Client: The target is the copper chaperone PCu(A)C from Spongiibacter.

Target sequence: MTPYRPIITLIALLVTPWASALEIDGAYVRGLPPTQKNTAAFFTVINNGAAEICLRAGSSAAAERLEIHRHRHNNGMMSMQRQEELCVPPGARAEFAPGGTHLMLLNLHRPLRHGDKVELSLDVVGMGEQTFTAPVISVLKQADAPKTQSHHGHHGHGGDK

Starting minibinder sequence: MSKYFEKLLDEFVKYAKKKLGGKELDADFVDDLAREFAKKKGIHNQSYILYFGEQAIKRLQSQ

Folding the sequences together gives this model.
């Protein structure tokens, strides 16, 4: 046996994970006092694909229900209203940010403290639920929140973005 | 941007500064106070209350 040609072949097992068409970036959950049973998650949704992606609220074990809410201006009044679905054009992004679109966590099963991790999902039409993890961040410590980025934070992906 | 939201927020920030009495800003205290203040004004939307509390804390922090 002459093993002096080890280069054969190797390896066809490049299961390179594909950049999924959907990327969730910079996610965090707002930390609140333990007396409050509702909070929100914030993140950026990036559509890296060639087709429109439509999102609905998914679920979390931390709360009874998740809802997408948005900032609306009606008759000079600001309100926050539930939004059943949000669609992101190809190559675009959608910000879930304070004062804008956000993911509400309703009726928390237990208090969420700064530094906790929460698993969340979005229900993506035609792709099923897409799960991600977000740290809980208090308002005064929001400088510690994951940065929205075109590349690496904690969930940086998309290759080199 | 909402004139009503800004009016409520201004009113609450003055109230909260009084309740804090010059002590260090305690975000949990202010969040709870903001929620009760908003409910007293007839605001029960959970997203609204959450955003109201956050904006109040940020204004108090920047003063």
């Amino acid at each position: 046996m002459t093993p002096y040609r080890p280069i054969i072949t190797l390896i066809a097992l490049l299961v390179t994970p594909w950049a999924s068409a959907l990327e969730i970036d910079g996610a965090y959950v707002r930390g609140l006092p333990p007396t409050q049973k509702n909070t929100a998650a914030f993140f950026t949704v990036i559509n890296n694909g060639a087709a429109e992606i439509c999102l609905r609220a998914g679920s979390s074990a931390a709360a009874e229900r998740l809802e997408i809410h948005r900032h609306r201006h009606n008759n000079g009044m600001m309100s926050m209203q539930r939004q059943e679905e949000l669609c992101v054009p190809p190559g675009a992004r959608a910000e879930f940010a304070p004062g804008g679109t956000h993911l509400m966590l309703l009726n928390l099963h237990r208090p969420l403290r700064h530094g906790d991790k929460v698993e969340l999902s979005l229900d993506v039409v035609g792709m099923g639920e897409q799960t991600f993890t977000a740290p809980v961040i208090s308002v005064l410590k929001q400088a510690d929140a994951p940065k929205t980025q075109s590349h690496h934070g904690h969930h940086g992906h998309g290759g080199d973005k | 941007m909402s004139k009503y939201f800004e009016k409520l927020l201004d009113e609450f920030v003055k109230y909260a500064k009084k309740k804090l009495g010059g002590k260090e800003l305690d975000a949990d205290f202010v969040d709870d106070l903001a929620r009760e203040f908003a409910k007293k004004k007839g605001i029960h939307n959970q997203s609204y209350i959450l955003y109201f509390g956050e904006q109040a804390i940020k204004r108090l922090q920047s003063q």

Consultant: Every structure and outcome here is a computed prediction, not a laboratory measurement.

Client: The binder's D31, in helix 2, forms a salt bridge with target R30, touches P33 and has a backbone hydrogen bond to Q36. Give me a call on D31N: keep, cut, or indifferent?

Consultant: Cut; predicted binding worsens, so the starting design remains the reference, our best so far. The candidate has no reliable pose. Asparagine is similar in size but neutral, which suggests that the charge facing target R30 matters.

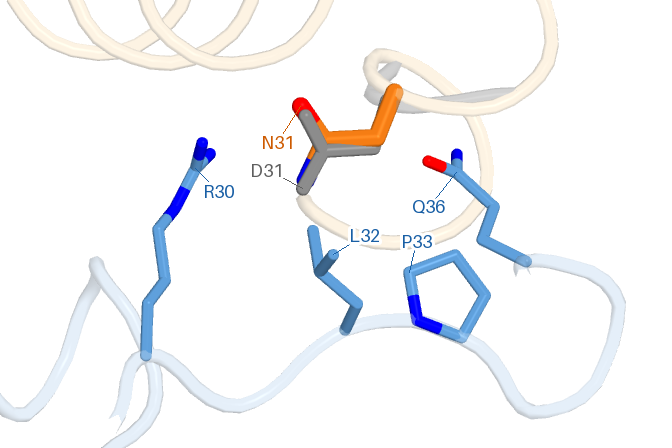
D31N laid onto the reference pose near target R30, L32, P33 and Q36, with the old side chain gray, the new one orange and target residues blue. The close-ups each come from a single predicted structure, whose polar contacts are dashed; some don't hold up in repeat predictions, and the text doesn't count them.

Client: In binder helix 3, Y51 rests against target M78, P98 and G99. What happens to binding with Y51M?

Consultant: It likely goes down, and the binder's placement becomes uncertain. A flexible methionine probably cannot cover this patch as a broad aromatic ring does.

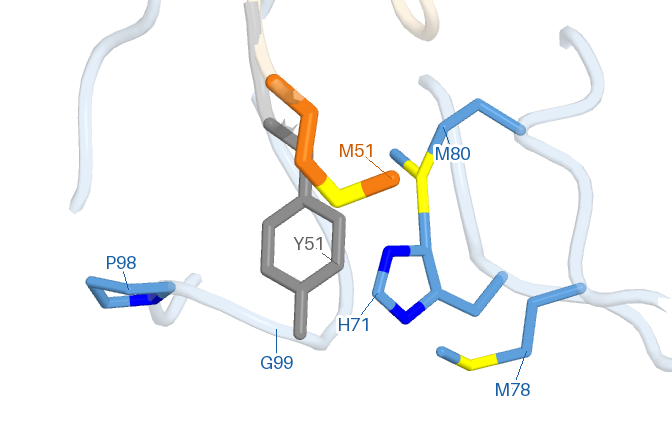
Y51M with target H71, M78, M80, P98 and G99.

Client: The binder's D28, in helix 2, touches target P33. Quick question: does D28G make it bind better?

Consultant: No, it is predicted to bind worse, with no dependable pose. Glycine removes the side chain that meets the proline and may also loosen the helix.

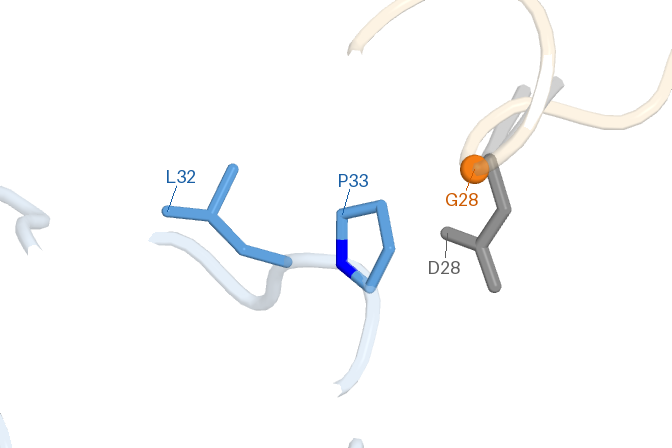
D28G beside target L32 and P33.

Client: E54, in binder helix 3, lies against target R30, P98 and V139. How would binding shift with E54L?

Consultant: It would likely weaken, and no clear docking emerges. Leucine may give up a favorable charge near target R30 without fitting well enough to compensate.

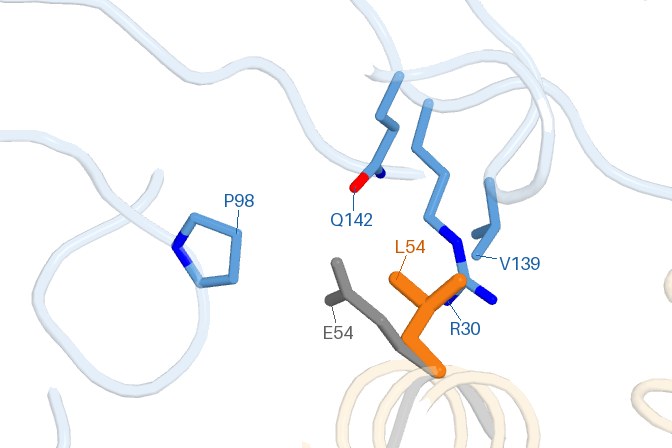
E54L laid onto the reference pose near target R30, P98, V139 and Q142.

Client: Back to binder D28, next to target P33. Does D28K compromise binding relative to the reference?

Consultant: Yes, in the prediction it does. Lysine's contacts are unresolved, but since glycine also loses ground, the cause may be the missing aspartate as much as the added positive charge.

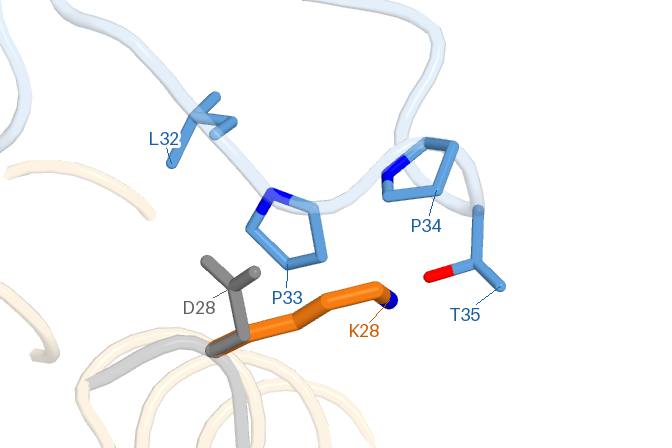
D28K laid onto the reference pose beside target L32, P33, P34 and T35.

Client: L50, in binder helix 3, nestles among target R30, L32, T39 and A40. How's binding affected by L50V?

Consultant: Negatively, by prediction, and the candidate finds no settled position. Valine is shorter and less suited to helices, so it may leave this pocket underfilled.

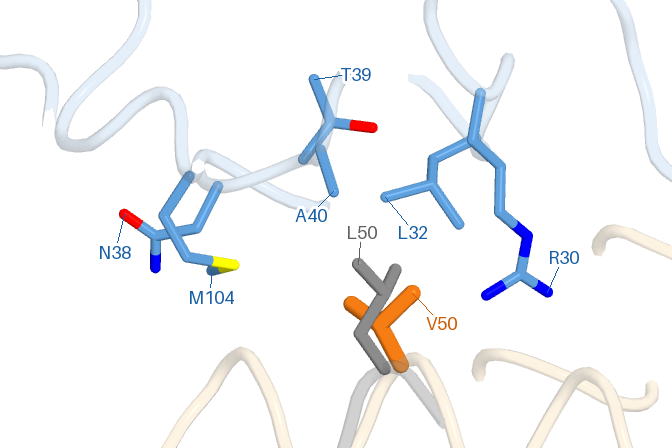
L50V laid onto the reference pose among target R30, L32, T39 and A40.

Client: S2, in the binder's opening loop, touches target M77. Is S2G a keep, a cut, or indifferent?

Consultant: Indifferent; predicted binding is about flat, and the reference stands. Glycine only grazes target H73 and G76, suggesting that the serine's contact contributes little.

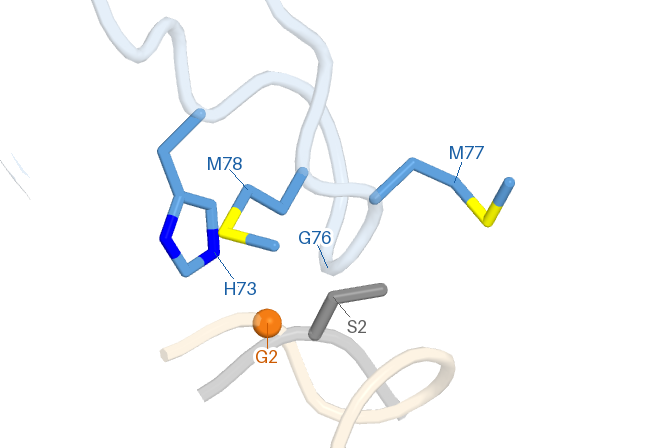
S2G with target H73, G76, M77 and M78.

Client: What happens to binding with L50F, replacing the binder leucine that contacts target R30, L32, T39 and A40?

Consultant: It likely goes down. There is no trustworthy pose to inspect, but with both a smaller and a larger side chain faring worse, the pocket seems to favor leucine's size and shape.

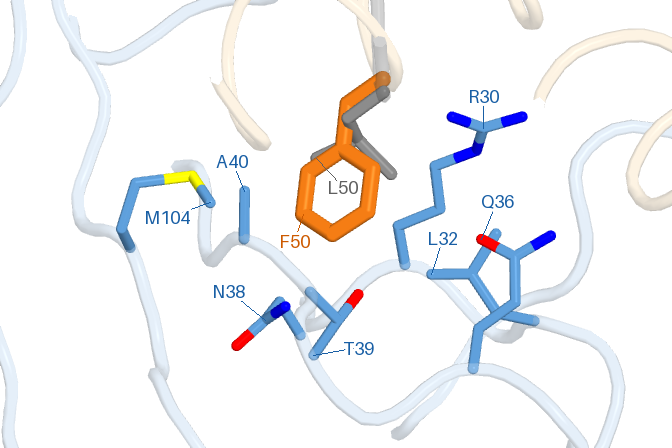
L50F laid onto the reference pose among target R30, L32, T39, A40 and M104.

Client: The binder's E54 meets target R30, P98 and V139. Does E54F improve binding?

Consultant: Yes, predicted binding goes up greatly, and this candidate becomes the reference. Phenylalanine touches the same residues. Its flat ring probably fits against the arginine, proline and valine as branched leucine cannot, so hydrophobicity alone seems insufficient.

Elsewhere, binder D31 gains contact with target L32, and binder R35 gains a hydrogen bond to target T35, while binder S47 loses its packing against target H102.

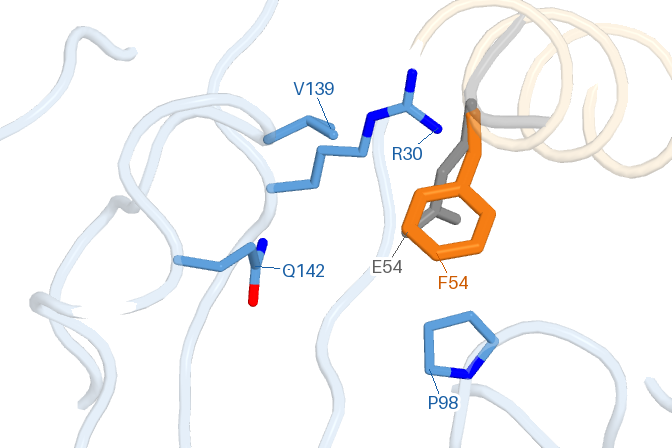
E54F with target R30, P98, V139 and Q142.

Client: In this reference, binder S2 touches target M77 and M78. How would binding shift with S2D?

Consultant: It would probably strengthen, and S2D joins E54F in the reference. Aspartate keeps both contacts, reaches target G76 and hydrogen-bonds to the backbone of target M78. That bond, seen with neither serine nor glycine, may anchor the binder's N-terminus.

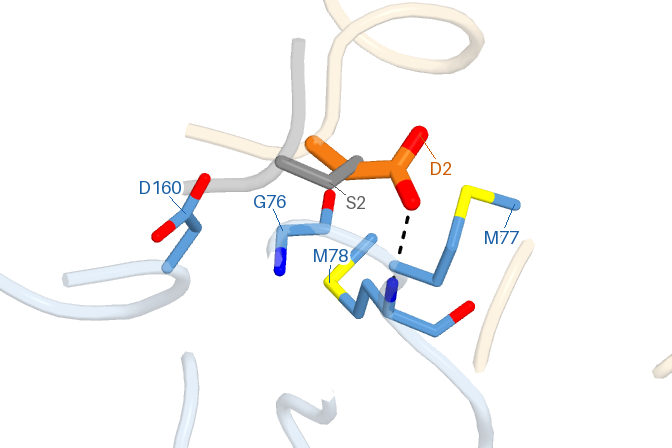
S2D with target G76, M77, M78 and D160.

Client: F5, in binder helix 1, leans on target M78. Does F5L compromise binding relative to the reference?

Consultant: Yes, the predicted loss is large, and the docking becomes doubtful. Aromatic rings pair well with methionine, and the smaller leucine may not reproduce that fit.

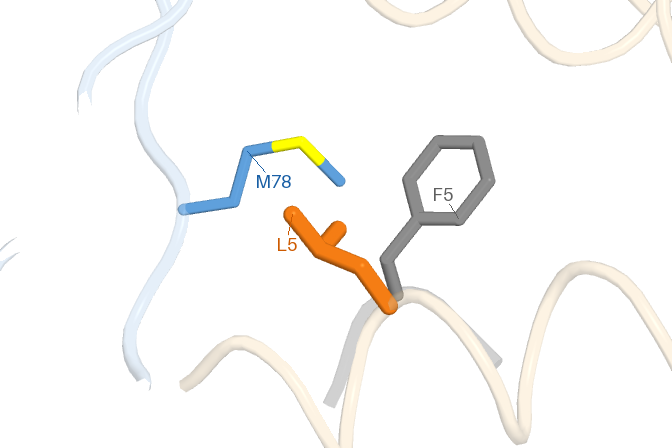
F5L beside target M78.

Client: Binder D28 now has a salt bridge to target R113 as well as its contact with target P33. How's binding affected by D28E?

Consultant: Very negatively, according to the prediction, with no convincing pose. The charge is preserved, so the extra length is the likely problem. Together with glycine and lysine, this points to a need for aspartate's particular geometry.

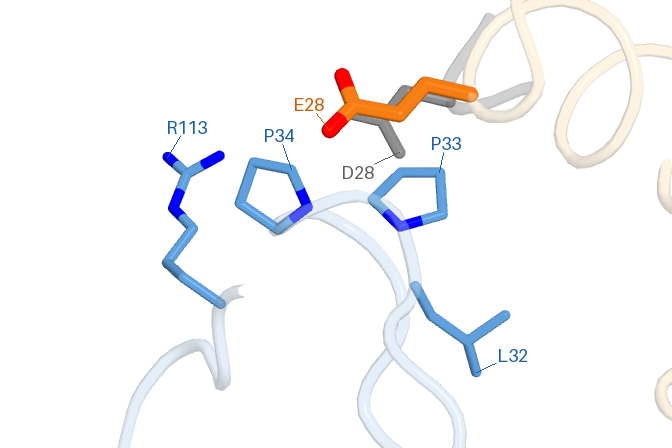
D28E with target L32, P33, P34 and R113.

Client: Returning to binder F5, against target M78, give me a call on F5V: keep, cut, or indifferent?

Consultant: Cut; modelled binding worsens sharply. The binder takes a different pose, in which valine makes no lasting contact with the target. It is probably too short to stand in for the ring.

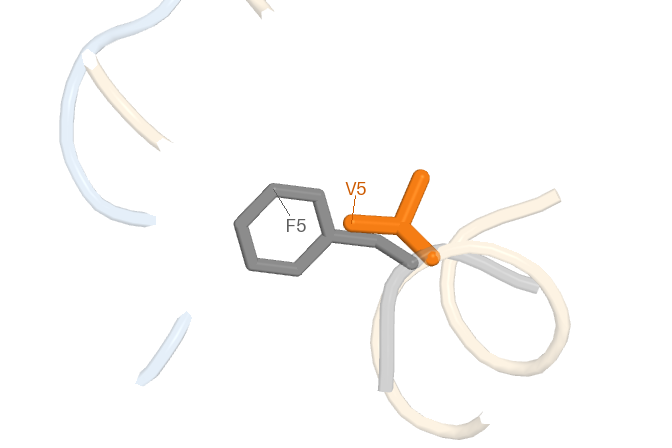
F5V with the reference binder laid onto the new pose and no target residue close enough to draw.

Client: What happens to binding if that same phenylalanine beside target M78 takes the replacement F5M?

Consultant: It likely goes far down, leaving the placement unresolved. Methionine offers reach, yet fares poorly like leucine and valine. The ring itself seems important, whether for meeting target M78 or for supporting the binder's own fold.

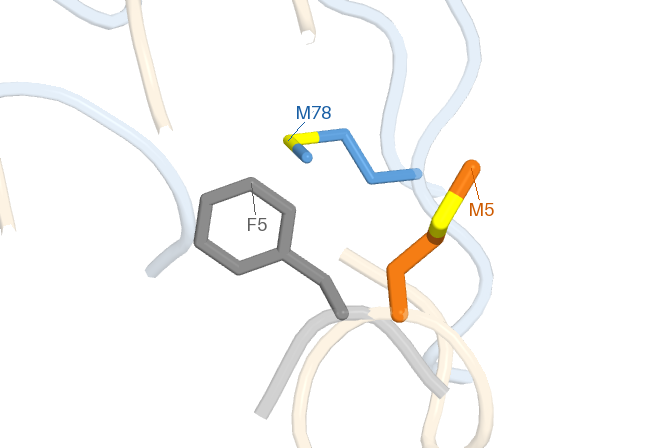
F5M laid onto the reference pose beside target M78.

Client: Binder Y51 now contacts target H71, M78, M80 and G99. Does Y51M make the current reference bind better?

Consultant: No, it is predicted to bind far worse, without a credible pose. This replacement loses in both backgrounds, so S2D/E54F apparently does not make the tyrosine's broad packing dispensable.

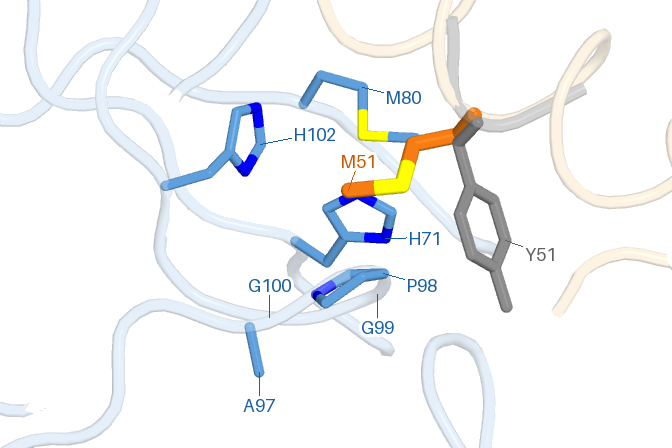
Y51M laid onto the reference pose near target H71, M80, P98, G99 and H102.

Client: Q46, in binder helix 3, touches target N38 and hydrogen-bonds to it. How would binding shift with Q46A?

Consultant: It would probably strengthen, and this candidate becomes the reference. Alanine still touches target N38, without the hydrogen bond. Binder K3 gains a backbone-to-backbone hydrogen bond with target G76, and contact with target M77 passes from binder D2 to binder Y4.

The local contacts don't explain the gain. Alanine may stabilize the helix or let the binder seat a little differently.

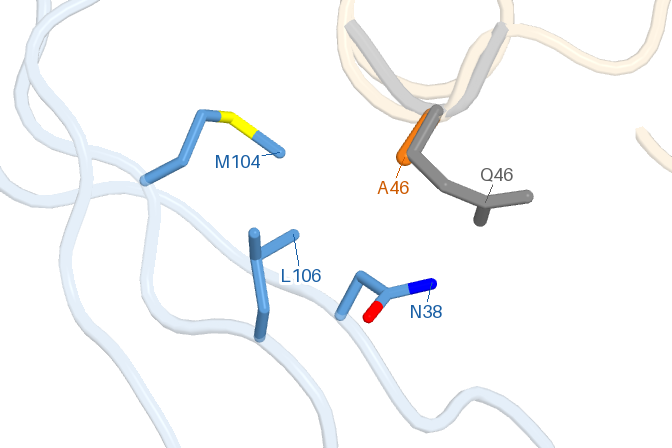
Q46A with target N38, M104 and L106.

Client: Which design is best overall?

Consultant: S2D/Q46A/E54F, which has a confidently modelled interface and is predicted to bind far better than the start.

Its sequence: MDKYFEKLLDEFVKYAKKKLGGKELDADFVDDLAREFAKKKGIHNASYILYFGFQAIKRLQSQ

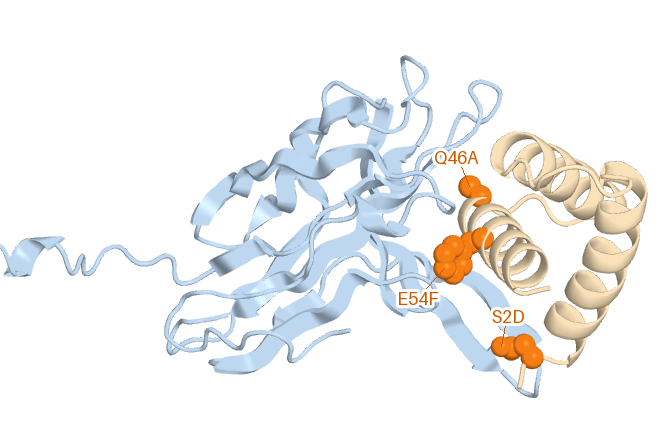
The whole final complex, with the target pale blue, the binder pale orange and the side chains of S2D/Q46A/E54F as orange spheres.

Client: What does this target want from a binder?

Consultant: The predictions favor aromatic rings at three binder positions: F5 against target M78, Y51 against target H71, M78, M80 and G99, and F54 against target R30, P98 and V139. At binder position 50, they favor leucine for the pocket around target L32, T39 and A40.

They also favor short acidic side chains on the binder: D31 pairing with target R30, D28 beside target P33, and D2 bonding to the backbone of target M78. At binder position 46, a small alanine is preferred to glutamine, despite the lost hydrogen bond.

They argue against trading those rings for nonaromatic hydrophobic side chains, shrinking or enlarging binder L50, neutralizing binder D31, or replacing binder D28, even with glutamate.